The binder covers a patch of FMN reductase (NADH) NtaB, from Alphaproteobacteria, where helices, strands and loops meet. This surface mixes arginine and lysine side chains with a serine-rich loop and several hydrophobic residues.

Target sequence: MSRLTPFTQRELRDAFSRFATGVTVVTTRTETGPVGITANSFSSVSLDPPLVLWMPAKSSSRFAPFTECDRFAIHVMGSGQSAISNGFVKEADMFDSVQTTFAADGTPLIEDCLARFHCATHAVHDAGDHAIVVGKVLDAQHREGDPLIFAHGRYGGFAQA

Starting minibinder, 73 residues: FPDETPEELLELLEEYYDILVEQKGNIDPEEYDELLEEAEELFGYALFYANDYGMDDVAAEAVDMMEEIEAAQ

Computed backbone of the complex, before any changes:
Amino acid sequence: MSRLTPFTQRELRDAFSRFATGVTVVTTRTETGPVGITANSFSSVSLDPPLVLWMPAKSSSRFAPFTECDRFAIHVMGSGQSAISNGFVKEADMFDSVQTTFAADGTPLIEDCLARFHCATHAVHDAGDHAIVVGKVLDAQHREGDPLIFAHGRYGGFAQA
Amino acid sequence: FPDETPEELLELLEEYYDILVEQKGNIDPEEYDELLEEAEELFGYALFYANDYGMDDVAAEAVDMMEEIEAAQ
């Protein structure tokens, strides 16, 4: 078979990259300790019930913890927090290098992020090479500041038009 | 750069790493700054494409190389 779609995967990824995103770190706890993962697939979903989502890749070594967990937290990175983002790209357990507390249910919480959503897993849906993880928000908080932005293959910041 | 695979982008970044880290003293400062800017762009594309598609080792290596380039400045 020569081609199943009118575009290549490369063409599709290029088109995806035109949509600017924030940057998040998603955290959970496993039997062997806390785990984090950097992602830019966050979206709000619903206010009532309060739902958010993000989408881990099935090929990631961190996929199983995040699709099997009952509790997780999504942390929106502020401007100036790219080092935290890069840290969790490299290592699942960077918690000694960031200011961390733990929720009563054991969920790792990163302090001083721009926004944080402490979640119960609501649903996990198969979505091709990713899963969609829907979280019901148990607690949300935020601070003043600008977001860390990812667009055009680089970290950037918010600029008022 | 957006047309290359994350692995191809990482190979290109490695070429910049070799120059920017290992041969820094042998490069005109203006040329160094231009190469550094190109390396930063390659890093962003390699990192987020690799990370988004679960290529954890490729993404981690891109971060490691860029951190070493930054440390060598």

All structures and binding outcomes here are computed predictions, with no measured affinities behind them. Each variant is built on the working design, the best so far, and compared with it. Mutations always refer to the binder.

## Variant 1

Problem: What does E67K, a charge reversal in helix 3, do?

Solution: Predicted binding is weaker. E67 forms a salt bridge with target K90, whereas the variant cannot be placed reliably. Repulsion between the lysines is a likely cause.

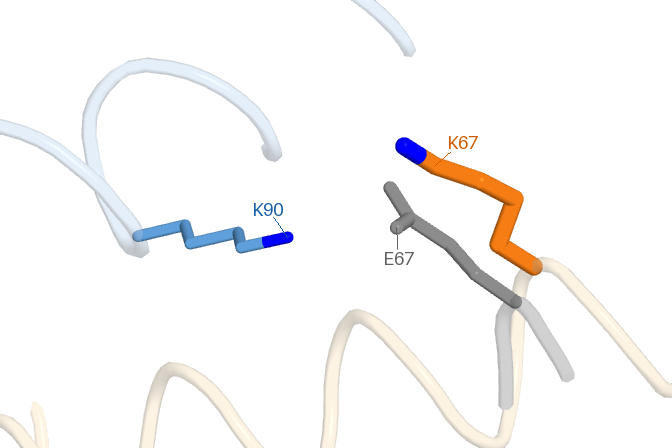
E67K beside target K90, with the old side chain gray, the new one orange and the target blue. Here and below, any dashes link polar atoms that lie close in one sampled model; the text counts only contacts that most of the models share.

## Variant 2

Problem: How do the loop mutations P2E and G54L fare?

Solution: The predicted effect is strongly negative. P2 grazes target R10, and G54 lies near target A57, S59 and S60. No dependable binding arrangement remains. Leucine may crowd that loop, but its effect is not isolated.

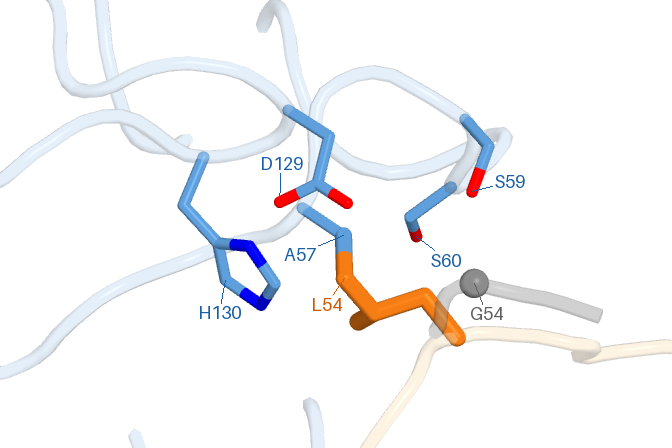
G54L near target A57, S59 and S60.

## Variant 3

Problem: What follows from Y49R in helix 2 and D56K in helix 3?

Solution: The pair is expected to reduce affinity, and placement becomes uncertain. Y49 rests against target R13, which may repel an arginine. D56 hydrogen-bonds to target S60 and S61, an acceptor role that lysine cannot fill.

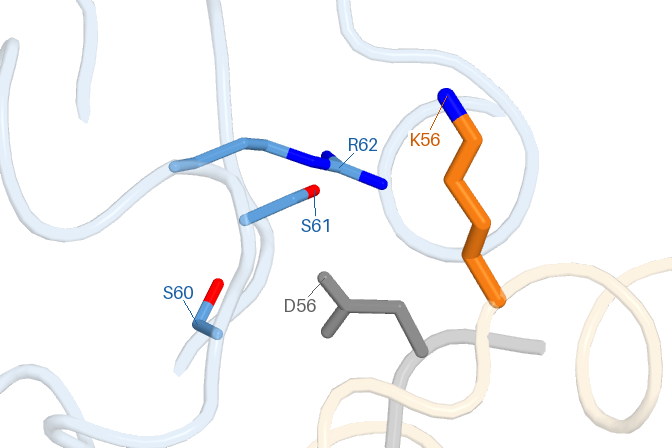
D56K with target S60, S61 and R62.

## Variant 4

Problem: Does N51G in helix 2 change anything?

Solution: It is computed to be unfavorable. N51 hydrogen-bonds to the backbone of target T38, while glycine only brushes target A57. The lost bond probably matters, and glycine may also loosen the helix.

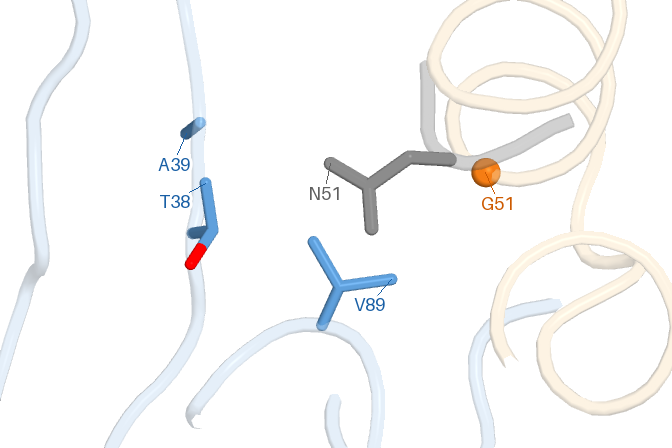
N51G with target T38, A39 and V89.

## Variant 5

Problem: What happens with D52N and Y53E in helix 2?

Solution: Predicted binding is stronger, and both mutations enter the working design. N52 keeps the backbone hydrogen bond to target H130 and adds a bond to target N40. Position 53 trades packing against target R13 and H130 for a salt bridge with R13, retaining its backbone bond to target S59. Either new contact could contribute.

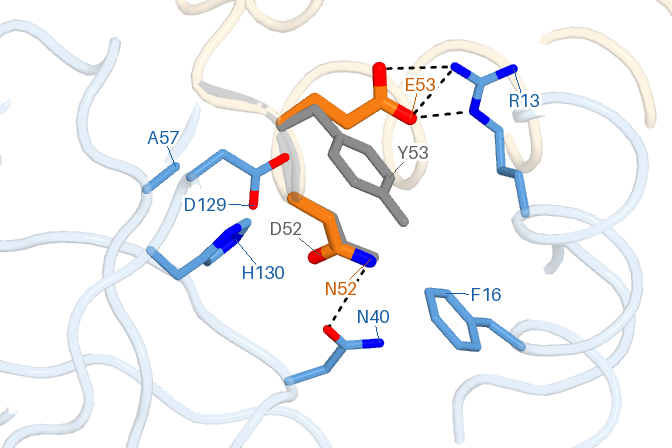
Y53E and D52N with target R13, N40 and H130.

## Variant 6

Problem: What is the effect of E53Q with E67F?

Solution: This variant is expected to be a weaker binder. Q53 keeps the backbone bond to target S59 but loses the bridge to R13. F67 gives up the bridge to target K90 and finds no lasting partner. New packing, of binder N51 on target V89 and binder D64 on K90, apparently cannot compensate.

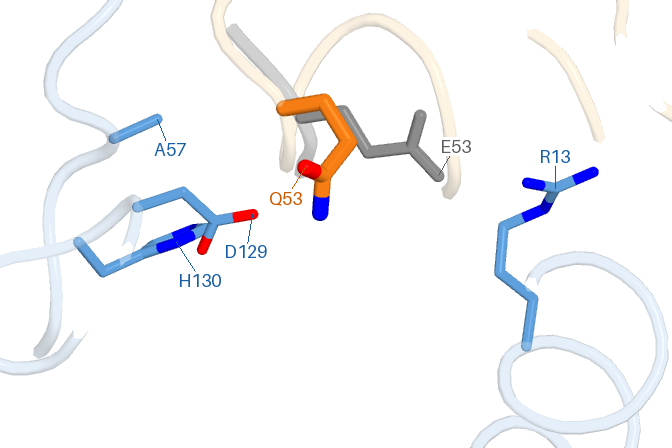
E53Q with target R13, A57 and H130.

## Variant 7

Problem: How does helix 3 respond to A59Y and V63K?

Solution: Predicted binding is much weaker, with no trustworthy placement. A59 sits near target V89, and V63 nestles against target N86, V89 and K90. Tyrosine may be too bulky here, and lysine may be repelled by K90.

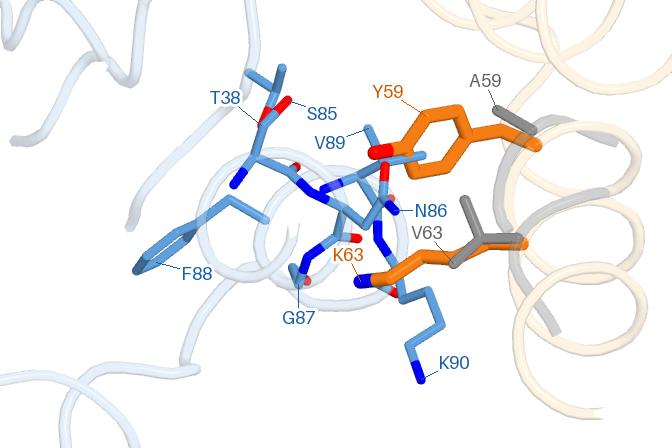
V63K and A59Y laid onto the earlier design's pose, near target N86, V89 and K90.

## Variant 8

Problem: What do the shorter side chains of D64S and E67D bring?

Solution: Predicted binding is about the same, so neither is kept. S64 loses its salt bridge to target K90, while D67 preserves its own. One acidic partner may be enough for that lysine.

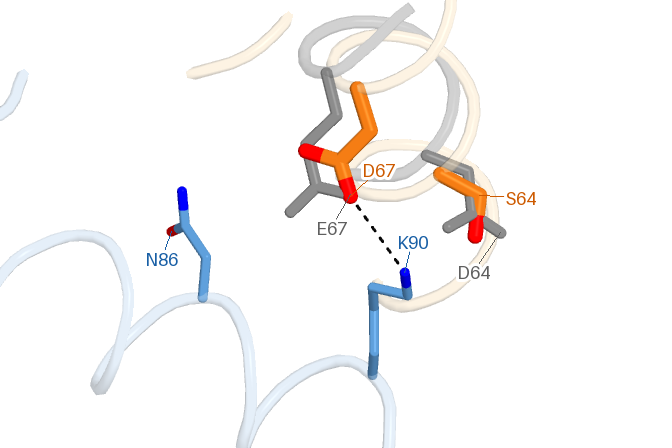
E67D and D64S with target N86 and K90.

## Variant 9

Problem: What does P2S do in the N-terminal loop?

Solution: The predicted effect is neutral, and P2 stays. A glancing contact with target R10 gives way to a hydrogen bond with target D14, which may be worth little on a flexible terminus.

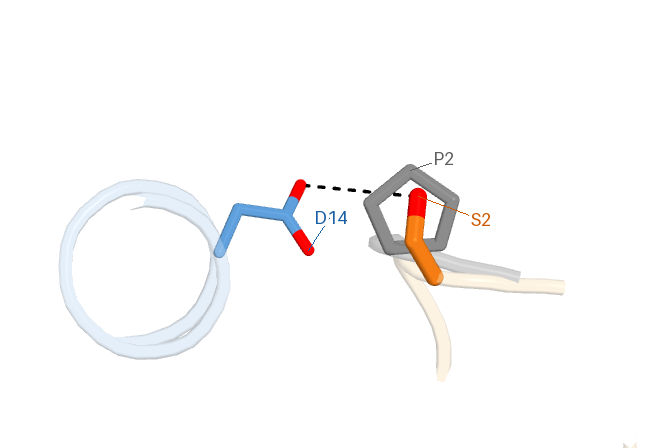
P2S beside target D14.

## Variant 10

Problem: How does the loop mutation D3S combine with the reversion E53Y?

Solution: The pair is computed to be highly unfavorable, and the binder's position becomes unclear. D3 only skims target R10, so losing the E53 bridge to target R13 is a plausible cause. Yet the starting design accommodates Y53, so the contacts do not fully explain the size of the drop.

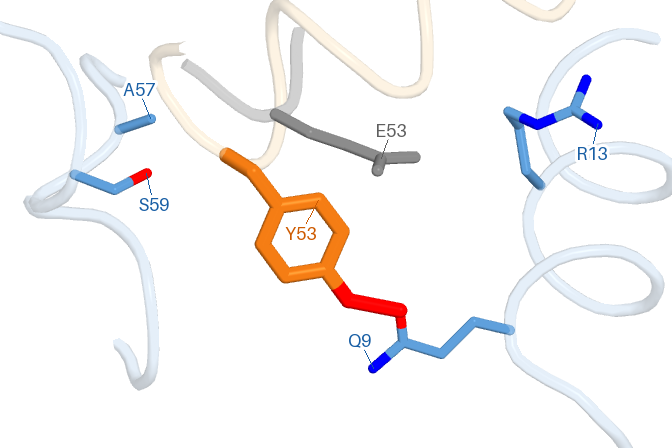
E53Y with target Q9, R13 and S59.

## Variant 11

Problem: What about E4Q in the N-terminal loop with E53H?

Solution: A large loss of affinity is predicted, without a reliable model of the complex. E4 has only marginal contact with target R10. Histidine cannot supply the negative charge that E53 offers target R13, which may account for part of the loss.

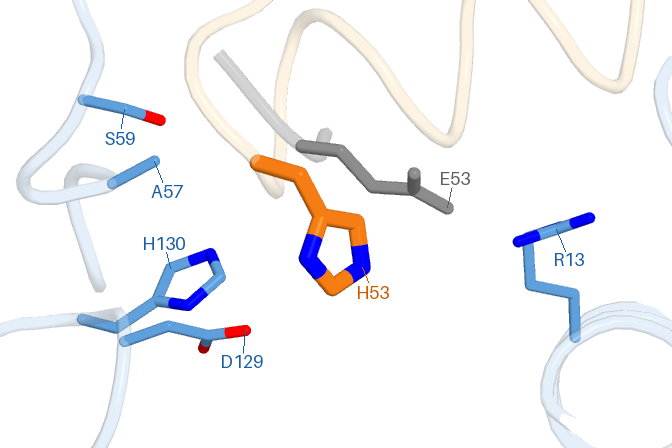
E53H with target R13, S59 and H130.

## Variant 12

Problem: What comes of enlarging helix 2 residues through G44H and L47W?

Solution: Predicted binding hardly moves, and neither is adopted. H44 packs against target G153, R154 and Y155, where glycine offers little. W47 keeps leucine's contact with target V89 and adds F150 and Y155. Other contacts appear too, including a bridge from binder E4 to target R10, so extra contacts alone do not ensure a predicted gain.

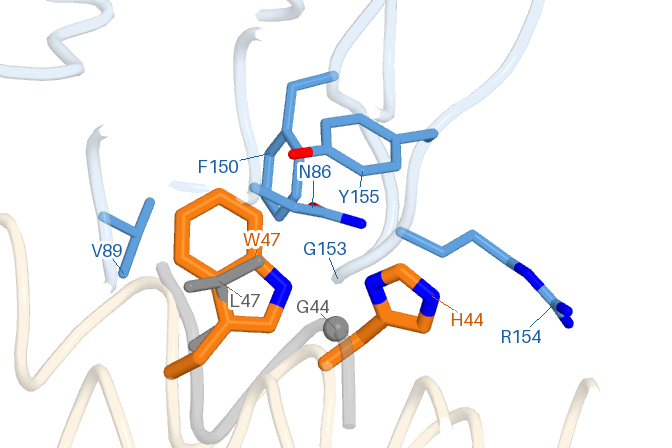
L47W and G44H with target V89, F150, R154 and Y155.

## Variant 13

Problem: How does F48H in helix 2 fare?

Solution: Expected affinity is essentially unchanged, so the working design keeps F48. Both rings lie against target F150, and histidine adds a hydrogen bond to target N40. That bond may offset the cost of burying a more polar ring.

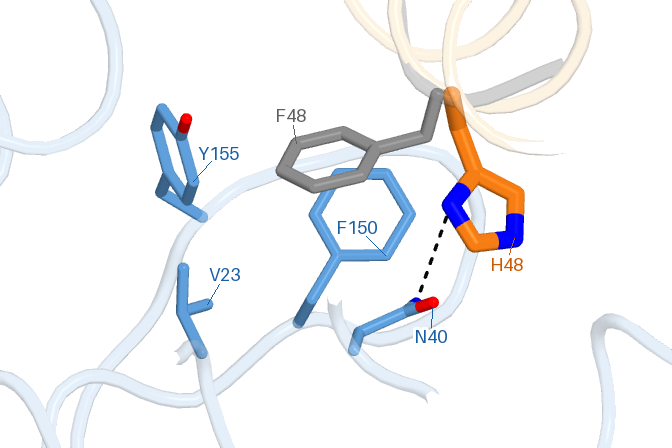
F48H with target N40, F150 and Y155.

## Variant 14

Problem: What happens when E4Y accompanies E53Y?

Solution: This is expected to be a far weaker binder, and it has no well-defined placement. The mutations replace a residue at the fringe of target R10 and the acid paired with target R13. Removing that acid again coincides with a loss, though not in isolation.

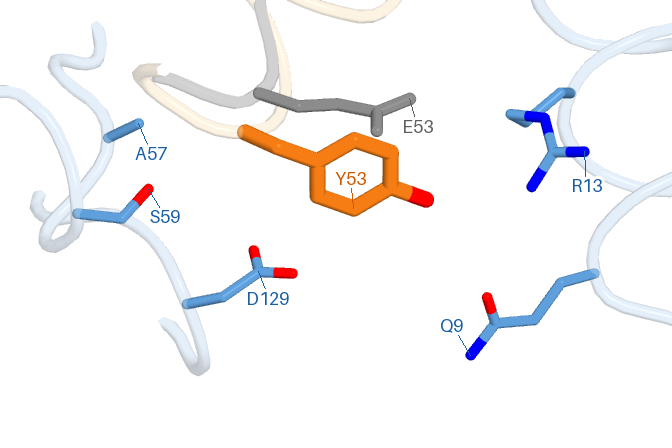
E53Y with target R13, S59 and D129.

## Variant 15

Problem: What does E4M do alone?

Solution: The predicted effect is positive, and M4 joins the working design. Its faint contact shifts from target R10 to R13, while binder Y49 gains packing against target S17. The benefit may be indirect, since methionine's own contacts do not explain it.

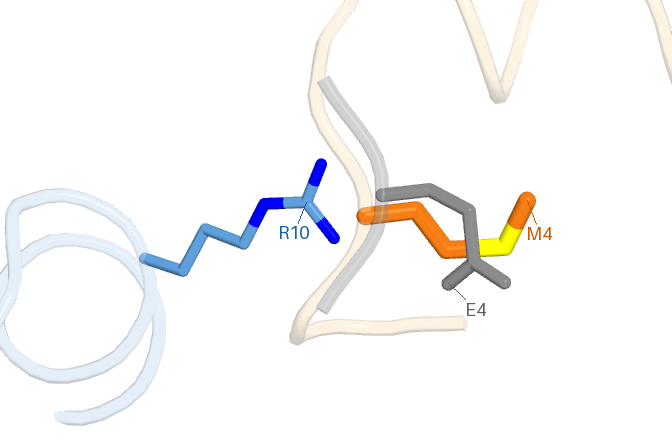
E4M near target R10.

## Variant 16

Problem: What results from F48L with G54L?

Solution: The pair is expected to reduce affinity sharply, leaving no convincing bound arrangement. F48 lies against target N40, F150 and Y155, where leucine may fit less well than a flat ring. G54L, beside the target's serine-rich loop, also features in variant 2, so either mutation could be responsible.

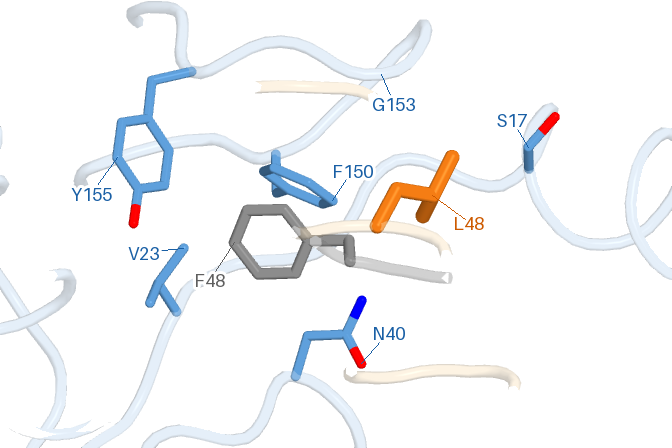
F48L with target N40, F150 and Y155.

## Variant 17

Problem: How do E40R and F48H behave together in helix 2?

Solution: They are expected to enhance affinity, and both are kept. E40 scarcely reaches target G153 and R154, whereas R40 packs against R154 despite their like charges. H48 retains contact with target N40 and F150 but not Y155.

Elsewhere, binder D3 gains a backbone hydrogen bond to target R10, binder E41 meets target G153, and binder N52 loses its bond to target N40. F48H alone is neutral in variant 13, which suggests a role for R40, but that comparison lacks M4.

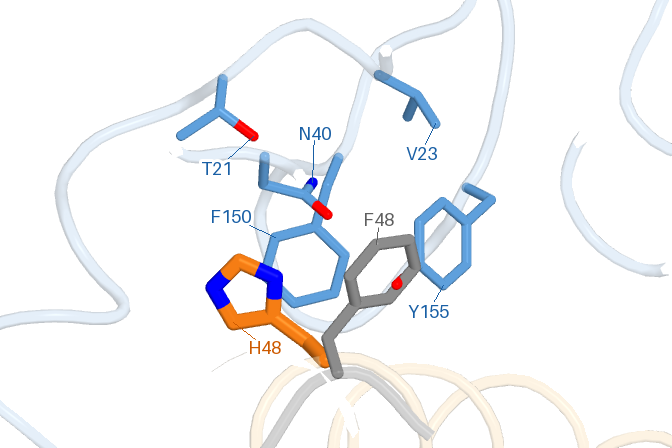
F48H with target T21, N40, F150 and Y155.

## The resulting design

Variant 17 is the best overall, carrying E4M, E40R, F48H, D52N and Y53E. Its interface is modelled with confidence, and its predicted binding is much stronger than that of the starting design.

Final sequence: FPDMTPEELLELLEEYYDILVEQKGNIDPEEYDELLEEARELFGYALHYANNEGMDDVAAEAVDMMEEIEAAQ

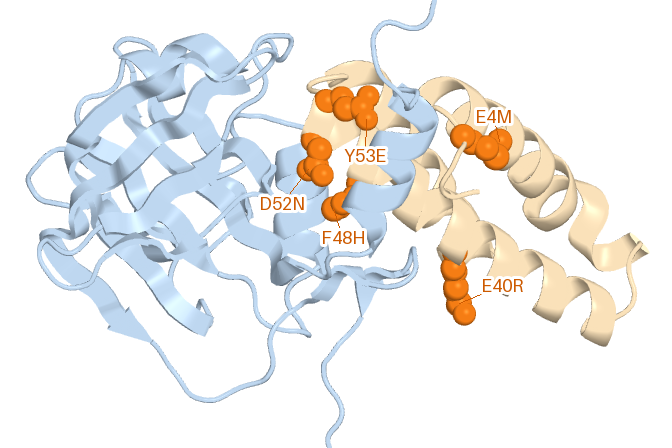
The final complex, with the target pale blue, the binder pale orange and side chains that differ from the start as orange spheres.

## What this target wants

The predictions favor acidic side chains facing target R13 and K90: glutamate at binder position 53, and glutamate or aspartate at 67. The acid at 64 appears dispensable when D67 is present. Opposite charge is not a universal requirement, since binder R40 is accommodated beside target R154, which also pairs with binder E37.

The favored designs keep hydrogen bonds from binder N51 to target T38, from the N52 backbone to target H130, and from D56 to target S60 and S61. For packing, they use phenylalanine or histidine at 48 against target F150, Y49 against target R13, and hydrophobic residues at 47 and 63 against target V89. Methionine is favored at 4, for unclear reasons.

The predictions argue against lysine at 67 and glycine at 51. With less certainty, because the mutations come in pairs, they also discourage removing the charge at 53, adding positive charge at 49, 56 or 63, adding bulk at 54 or 59, and placing leucine at 48.